A nanobody on a GRAM domain: swaps at the interface

The surface that this binder covers is mostly the face of a folded sheet and the loops beside it. Much of it is greasy, with valines, isoleucines, leucines and a phenylalanine. Between these lie small residues that leave the target's backbone open to hydrogen bonds, and a few polar or charged side chains, among them an arginine and two histidines. The target is a GRAM domain-containing protein from Bacillales, and the sequence shown may be only one domain of it. The binder is a nanobody, a single antibody domain that meets its target mainly through three loops, CDR1, CDR2 and CDR3.

Both the structures and the binding outcomes below were computed, not measured, and whether any of these designs really binds is unknown.

Target sequence: MVVSLEVGENFLVEKTPANLFKGLEAVGGHLTITDKRLIFKAHKLNIQGGTTEILFSDIASIDKASTLKIIPNRMIVKMKDGKEYKFVVYKRDKLVQLITDQLQ

Starting nanobody: QVQLQESGGGLVQPGGSLRLSCIASGRTSNSLLFGWFRQVPGKERTFVSGINWSFGGTYYVNSVKGRFTISRDRAKNTVYLQMNSLKPEDTAVYYCAAIDLVTELAYWGQGTQVTVSS

Computed backbone of the complex, before any changes:
Amino acid sequence: MVVSLEVGENFLVEKTPANLFKGLEAVGGHLTITDKRLIFKAHKLNIQGGTTEILFSDIASIDKASTLKIIPNRMIVKMKDGKEYKFVVYKRDKLVQLITDQLQ
Amino acid sequence: QVQLQESGGGLVQPGGSLRLSCIASGRTSNSLLFGWFRQVPGKERTFVSGINWSFGGTYYVNSVKGRFTISRDRAKNTVYLQMNSLKPEDTAVYYCAAIDLVTELAYWGQGTQVTVSS
């Protein structure tokens, strides 16, 4: 599955592997970052909950976290409405910085 | 539940190489991160390297970057640690761990000794 950009929207990161936490599972998939939003697409694309879209305008902050307080692989997207999206990612510091630069 | 068995340890001279294997039995899942930890007697286990089971993303402590390579073979339920340019300070018992990303519960192997000595 591919991400369709809006007019004037540009990719910053395409299809970086990630897990998104959903209930008792760290769902595997790919995260795409544009200059307007985050898009997570789960590997299991035949279910309705397989795509998660997060607009930068809805994000309050991005926090870093670690697995077992040791492995620097998590980022937490905190929404203005209080919802949180928890991701496991590769090159966590780069992704957090990239997103933080877009939030303003 | 996952049970882990390490192998591949031994005695090697400084500058030498070893390849550790960790065979997982039982249920693996895309919510697991596999890791190698090491322990010197009288000290805590410390993280060496990890690999996300789902997408293969890798993590290394700075002291082993460029020398150690973690990899996985999903078909064989096996995680490998290729250790090159070994130094005396790499001497330790190496443990494989499977870490549930959601609960952060860890499953441990019994360990394999690596000794780097002339």

Residues are numbered sequentially along each chain, not by an antibody scheme. In the starting model, CDR1 met the target through N30, S31 and L33. The backbone of N30 hydrogen-bonded to target N19, the side chain of S31 to the backbone of target A26, and L33 lay against target I71, as did framework F47. In CDR2, F55 covered target P17, A18, N19, V88 and V89, while Y59 covered I71 and N73. In CDR3, I99, L101, V102 and E104 spanned the target from F21 to R74. Each design below was compared with the template, the best design so far.

1. The first design was S31→Y + T58→M + Y59→S, one swap in CDR1 and two in CDR2. Predicted affinity was lower, and the starting nanobody remained the template. Y59 had covered target I71 and N73 and hydrogen-bonded to the backbone of V89; S59 only grazed Y90. Y31 gave up the hydrogen bond to A26 but lay against E25 and A26, and M58 did no more than T58 had, a light touch on Y90. Serine is probably too small to replace the tyrosine's cover, though the three swaps were not separated.

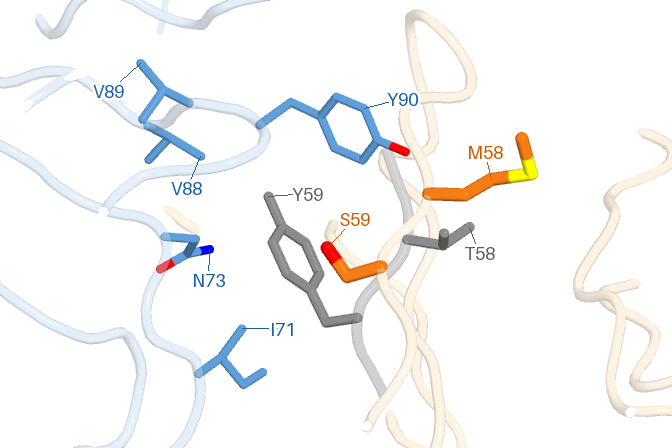
Close-up of Y59→S and T58→M, with the old side chains in gray, the new ones in orange and target residues I71, N73, V88, V89 and Y90 in blue. These views use one predicted model apiece and draw its polar contacts as dashes; the text counts only contacts that most of the models share.

2. Next came T58→Y + I99→L, in CDR2 and CDR3. This pair too had lower predicted affinity, and the template was kept. In the template, I99 sat against target L68 and T58 only brushed Y90. The new side chains could not be placed reliably, so their contacts are unknown. Isoleucine and leucine are equally greasy, so a change of shape may have mattered at position 99, but Y58 could equally have been the cause.

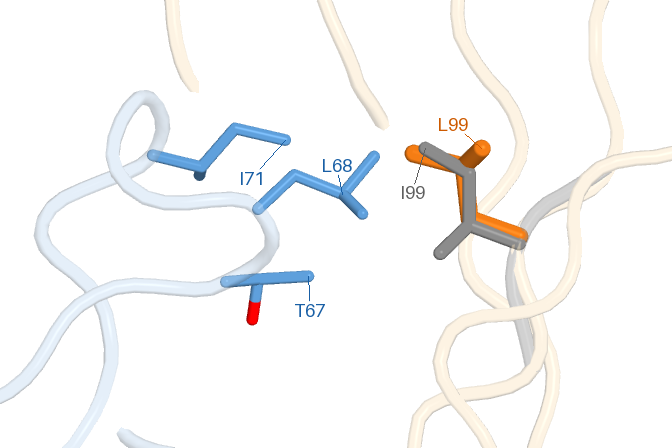
Close-up of I99→L beside target residues T67, L68 and I71.

3. L105→E was a single swap near the end of CDR3. Predicted affinity was about the same, and the template did not change. Neither L105 nor E105 held any lasting contact with the target, which fits the flat result even though the swap put a negative charge in place of a greasy side chain. The one difference listed was at L101, which no longer lay against target A26.

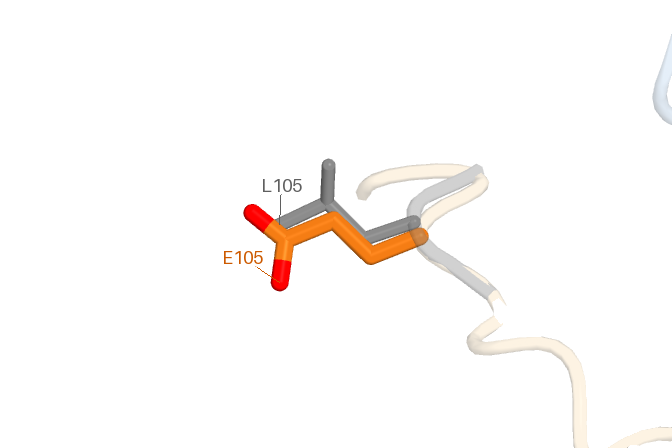
Close-up of L105→E, where no target residue is close enough to be drawn.

4. I99→L + L101→E placed two swaps in CDR3. Predicted affinity was far lower, so neither was carried forward. L101 had rested on target F21, A26 and V88, and its backbone had hydrogen-bonded to R74; I99 had covered L68. No trustworthy position emerged for either new residue. A charged glutamate is a poor match for the greasy surroundings of position 101, which may explain much of the loss, but I99→L changed at the same time.

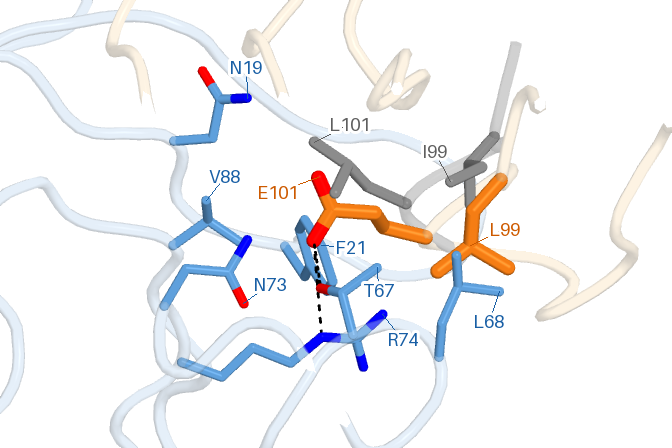
Close-up of L101→E and I99→L, with target residues N19, F21, T67, L68, N73, R74 and V88.

5. N30→P + G57→I + Y59→T changed CDR1 once and CDR2 twice. The result was a far lower predicted affinity, and the template stood. Three roles were disturbed together: the backbone hydrogen bond from N30 to target N19, the light touch of G57 on Y90, and the cover that Y59 gave I71 and N73. The model was unsure where the replacements sat. Threonine has no aromatic ring to spread over I71, a likely part of the problem, but the shares of the three cannot be told apart.

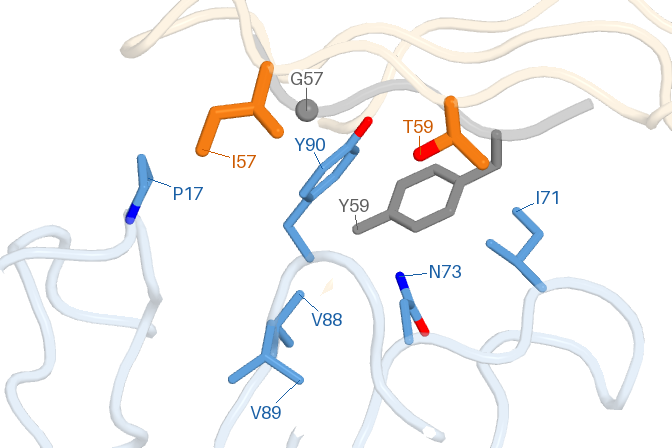
Close-up of Y59→T and G57→I near target residues P17, I71, N73, V88, V89 and Y90.

6. F55→E was a lone swap in CDR2. Predicted affinity was higher, and this design became the template. F55 had covered target P17, A18, N19, V88 and V89. E55 left that group for G28 and H43, and hydrogen-bonded to H43. L101 also lost its hold on A26. The gain probably reflects a polar, acidic side chain meeting a histidine, a partner that phenylalanine could not hydrogen-bond through its side chain.

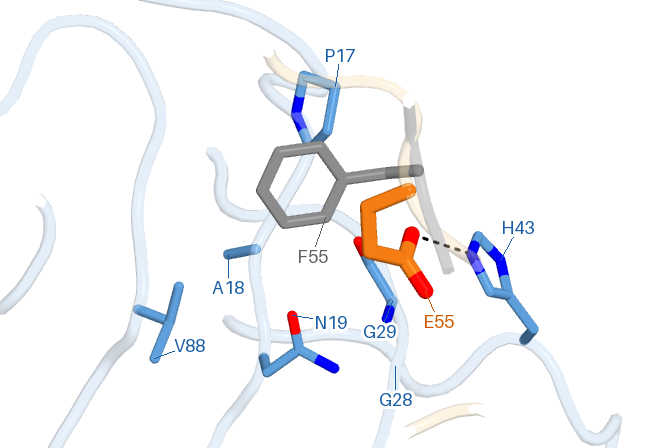
Close-up of F55→E, with target residues P17, A18, N19, G28, G29, H43 and V88.

7. S31→H, again a single swap, was made in CDR1. Predicted affinity was about the same, and the template with E55 was retained. In that template S31 only grazed target A26, whereas H31 lay more fully against it. The larger ring thus gained some contact without a predicted benefit, and the contacts do not show why.

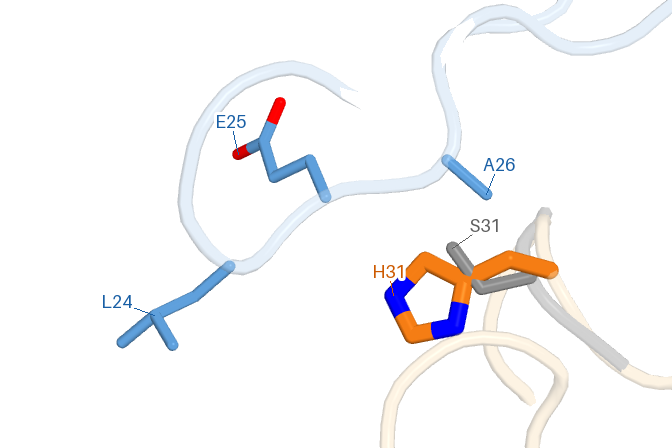
Close-up of S31→H beside target residues L24, E25 and A26.

8. N52→D + E55→G + L105→K combined two swaps in CDR2 with one in CDR3. Predicted affinity was lower, and E55 stayed in the template. G55 gave up the hydrogen bond to target H43 and merely skimmed P17, A18 and N19. D52 lost the hydrogen bond that N52 had made to N19. K105, like L105, had no steady partner, while E104 gained a salt bridge with R74. Glycine has no side chain with which to reach H43, so the loss at position 55 is a plausible cause, though not an isolated one.

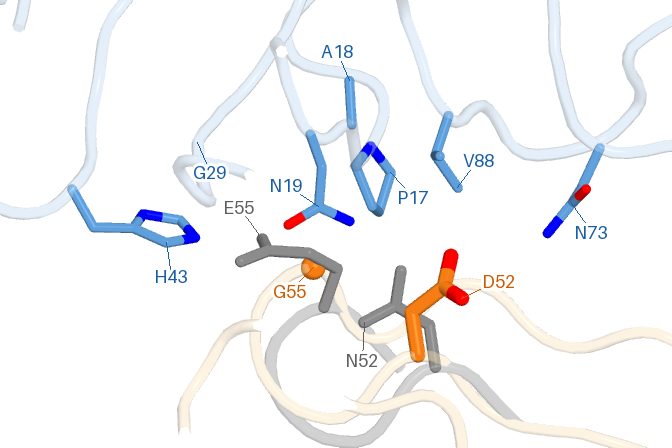
Close-up of E55→G and N52→D, with target residues P17, A18, N19, G29, H43, N73 and V88.

9. T28→V + S54→W + E55→L brought one swap to CDR1 and two neighboring ones to CDR2. Predicted affinity was higher, and all three swaps entered the template. W54, where S54 had only grazed target N19, hydrogen-bonded to the backbone of A18 and G29 and lay over A18, G28, G29, H30 and H43. L55 turned from H43 to P17, V88, V89 and Y90. Position 28 had no steady contact before or after. A large aromatic side chain at 54 and a greasy one at 55 seem well matched to these two patches, but the swaps were tested only together.

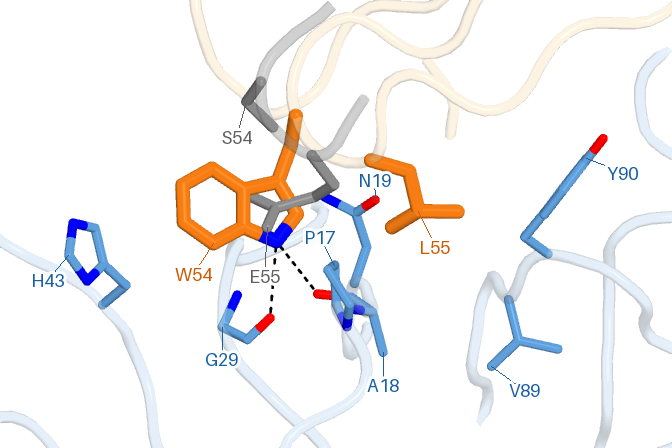
Close-up of E55→L and S54→W, with target residues P17, A18, N19, G29, H43, V89 and Y90.

10. G57→A + Y59→H made two swaps in CDR2. Once more predicted affinity was higher, and the pair was carried forward. A57 settled against target Y90, which G57 had only brushed. H59 kept the contact with I71 but dropped the one with N73. The small methyl group of alanine probably helped at Y90, although the result does not show how much either swap contributed.

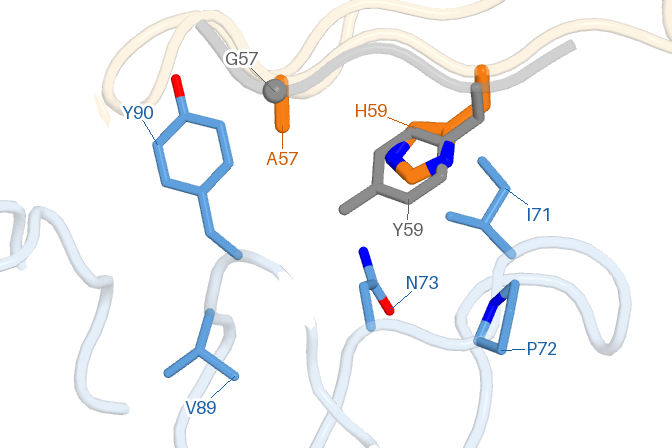
Close-up of Y59→H and G57→A, with target residues I71, P72, N73, V89 and Y90.

11. S31→R + L101→F paired a CDR1 swap with one in CDR3. Predicted affinity was far lower, and the template was left as it was. S31 had hydrogen-bonded to the backbone of target A26 and lain against it; L101 had covered A26 while its backbone hydrogen-bonded to R74. Neither new side chain had a dependable position in the model. Both are much bulkier than the originals, so crowding is a reasonable suspicion, but no more than that.

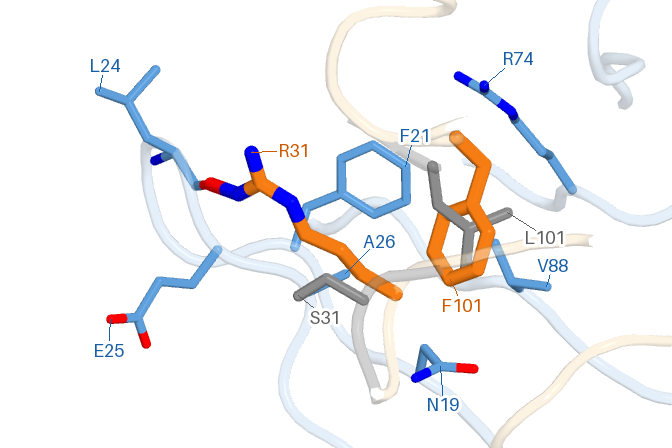
Close-up of L101→F and S31→R, with target residues N19, F21, L24, E25, A26, R74 and V88.

12. S31→H + W54→T touched CDR1 and CDR2. The pair had far lower predicted affinity, and W54 stayed. T54 kept no steady contact, so the tryptophan's hydrogen bonds to target A18 and G29 and its cover of G28, G29, H30 and H43 all vanished. H31 only grazed L24 and A26. The whole nanobody also shifted: N30 lost its bond to N19, while N52 found a new one to Y90. Threonine is too small to cover what tryptophan had covered, the likeliest reason for the drop.

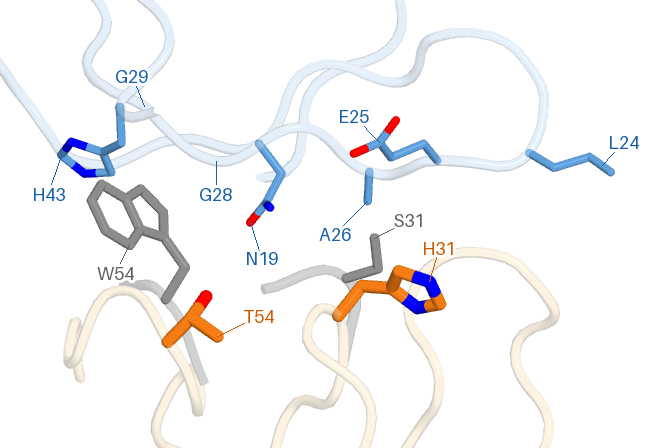
Close-up of W54→T and S31→H, with target residues N19, L24, E25, A26, G28, G29 and H43.

13. A57→Y was a single CDR2 swap. Predicted affinity was lower, and alanine was kept. Y57 still lay against target Y90, as A57 had, but L55 lost its own contact there, while W54 gained one with N19. The bulk of tyrosine may have displaced its leucine neighbor from Y90.

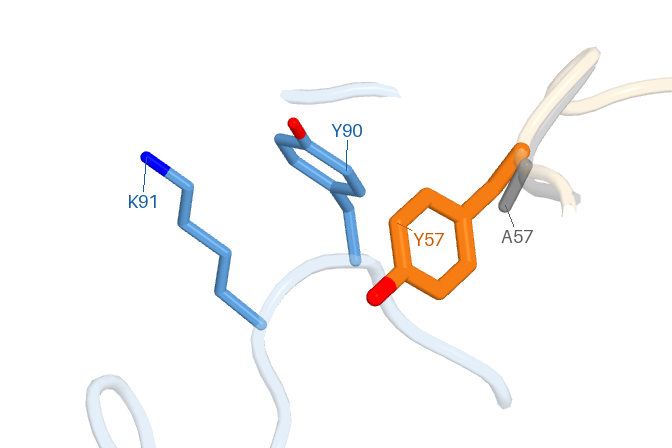
Close-up of A57→Y beside target residues Y90 and K91.

14. G56→R + L101→I joined a CDR2 swap to one in CDR3. Predicted affinity was far lower, and the template held. Yet I101 covered more of the target than L101 had, reaching N19 and V88 as well as A26, and its backbone kept the hydrogen bond to R74. R56 only brushed Y90. These contacts do not account for so large a loss, and either swap could be responsible.

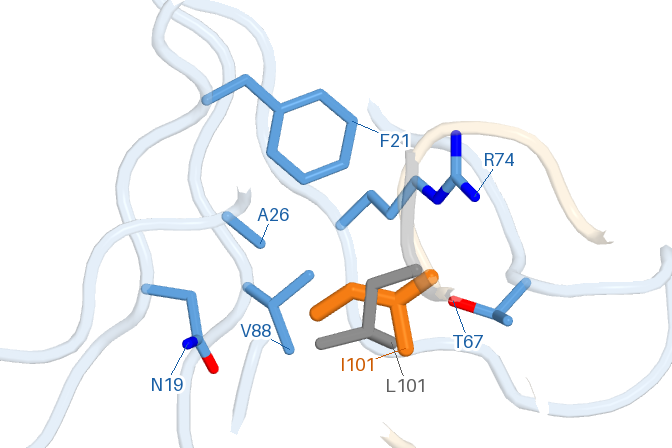
Close-up of L101→I, with target residues N19, F21, A26, T67, R74 and V88.

15. W54→S + E104→G altered CDR2 and CDR3. Predicted affinity was far lower, and both original residues were retained. W54 had held the stretch from target G28 to H30, along with H43 and the backbone of A18. E104 had bonded to the backbone of L68, lain against that residue and formed a salt bridge with R74. The new residues were not placed with confidence. Glycine has no charge to offer R74, and serine is far smaller than tryptophan, so both swaps may have cost affinity.

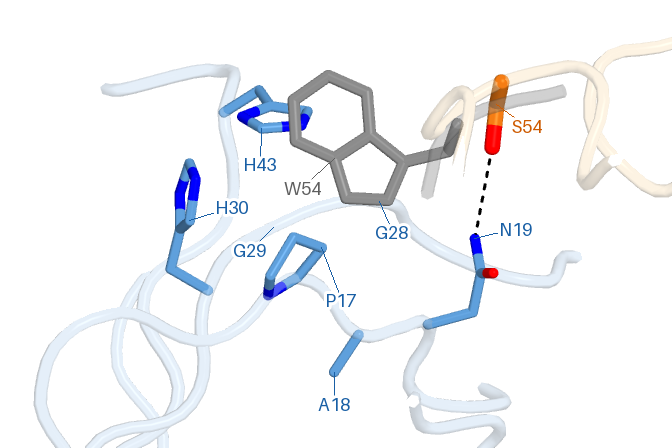
Close-up of W54→S, with target residues P17, A18, N19, G28, G29, H30 and H43.

16. N30→A + W54→T was another pairing of CDR1 and CDR2. It too had far lower predicted affinity, and the template did not move. A30 no longer made the backbone hydrogen bond to target N19, and T54 only touched H43. L55 slid as well, exchanging V88, V89 and Y90 for N19. The loss of the broad tryptophan is again the probable main cause, with N30→A a possible contributor.

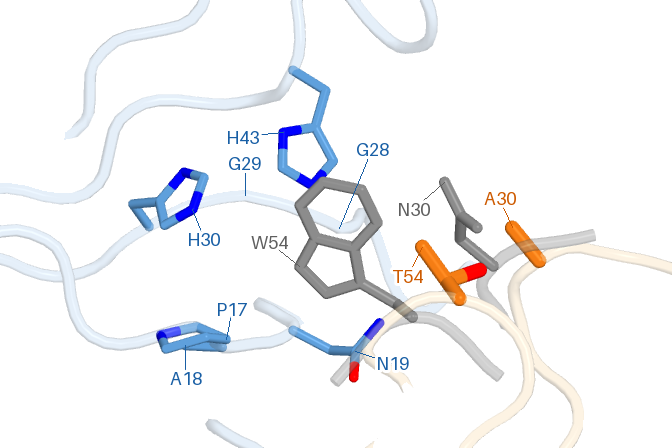
Close-up of W54→T and N30→A, with target residues P17, A18, N19, G28, G29, H30 and H43.

17. S31→T + D100→W + V102→F put one swap in CDR1 and two in CDR3. Predicted affinity was far lower, and none of the three was adopted. V102 had nestled among target F21, L24, E25 and A26; F102 kept only F21. T31 lost the hydrogen bond to A26, and W100, like D100, barely met L24. Contacts farther off weakened too, including N30 with N19 and L55 with V88, though L101 gained F21 and T67. Phenylalanine may be too large for the place valine filled, but the trio leaves this open.

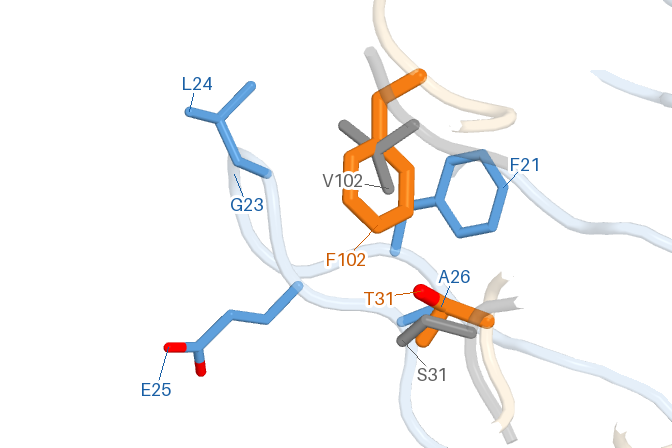
Close-up of V102→F and S31→T, with target residues F21, G23, L24, E25 and A26.

18. W54→S + L55→N + H59→Y changed three CDR2 positions. Predicted affinity was far lower, and the template persisted. S54 only skimmed target N19 and G28, and N55 held P17 alone, where L55 had also covered A18, V88, V89 and Y90. Y59 regained N73 and the hydrogen bond to the backbone of V89, yet this did not offset the rest. Polar asparagine suits the valines poorly, a likely part of the loss alongside the missing tryptophan.

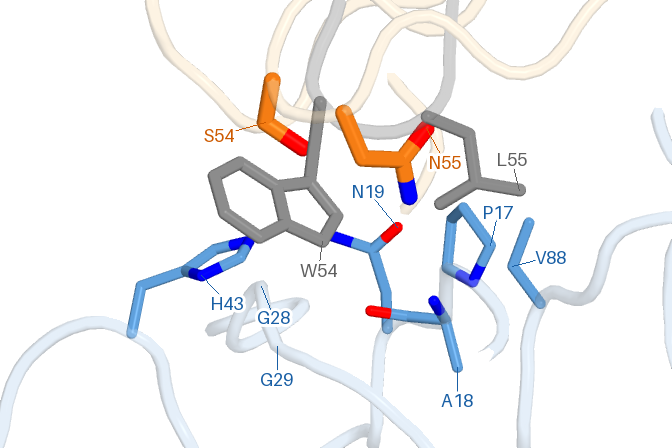
Close-up of L55→N and W54→S, with target residues P17, A18, N19, G28, G29, H43 and V88.

19. S31→N + D100→Y + L101→Y made one swap in CDR1 and two in CDR3. Predicted affinity was far lower, and the template was unchanged. Y101 touched more of the target than L101 had, adding F21, T67 and V88 to A26, and kept the backbone hydrogen bond to R74. N31 lay against E25 and A26 without the former hydrogen bond, Y100 had no steady contact, and L55 lost V88. These losses look too small to explain the result.

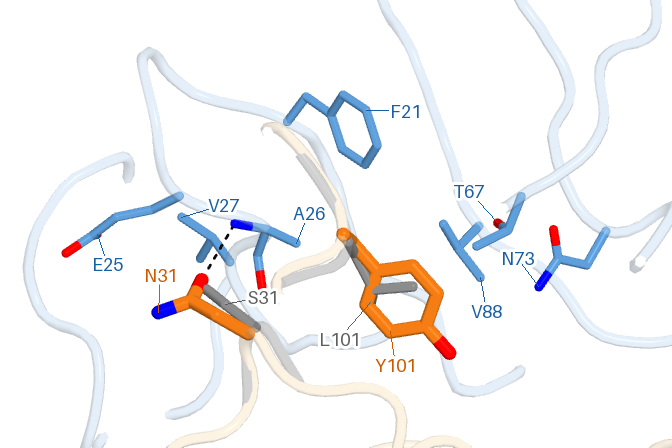
Close-up of L101→Y and S31→N, with target residues F21, E25, A26, V27, T67, N73 and V88.

The best design overall was therefore the template set by design 10. It differs from the start by T28→V, S54→W, F55→L, G57→A and Y59→H, and its predicted affinity was far higher than that of the starting nanobody.

Final nanobody: QVQLQESGGGLVQPGGSLRLSCIASGRVSNSLLFGWFRQVPGKERTFVSGINWWLGATHYVNSVKGRFTISRDRAKNTVYLQMNSLKPEDTAVYYCAAIDLVTELAYWGQGTQVTVSS

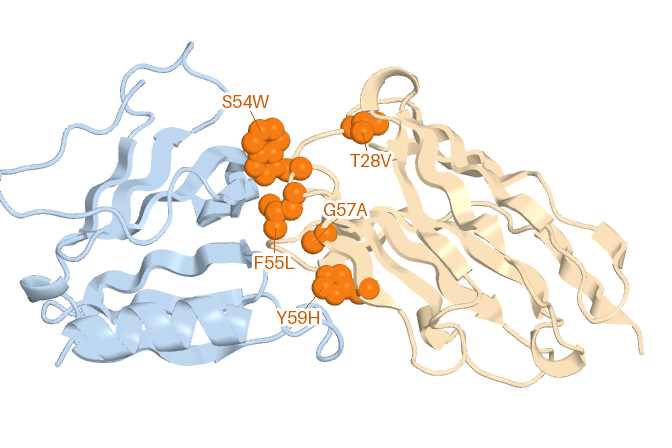
The whole final complex, with the target in pale blue, the binder in pale orange and the side chains that differ from the start as orange spheres.

What this target wants from a binder, as far as the predictions go, is a CDR2 that fills two neighboring patches. Position 54 favors a broad aromatic side chain: tryptophan covers target G28, G29, H30 and H43, and every design that replaced it with serine or threonine fell far behind, though always with other swaps. Position 55 favors leucine against P17, V88, V89 and Y90 when tryptophan is beside it. Before that tryptophan was present, glutamate reaching H43 did better than phenylalanine. Position 57 favors something small, since tyrosine alone lowered predicted affinity. Position 59 favors a ring over I71; histidine came in with a winning pair, and serine and threonine appeared only in losing groups.

Elsewhere the predictions favor restraint. In CDR3, leucine at 101 is best kept: glutamate, phenylalanine, isoleucine and tyrosine all came with large losses, though never alone and not always with fewer contacts. I99 on L68, V102 around F21 to A26, and E104 paired with R74 also look worth keeping, on evidence from combined swaps only. In CDR1, the backbone bond from N30 to N19 and a small serine at 31 seem sound choices, although histidine at 31 was neutral when tried alone. Position 105 lies outside the contacts, and glutamate there changed little. The main things to avoid are shrinking the side chain at 54, putting polar or missing side chains against the valines, and crowding Y90.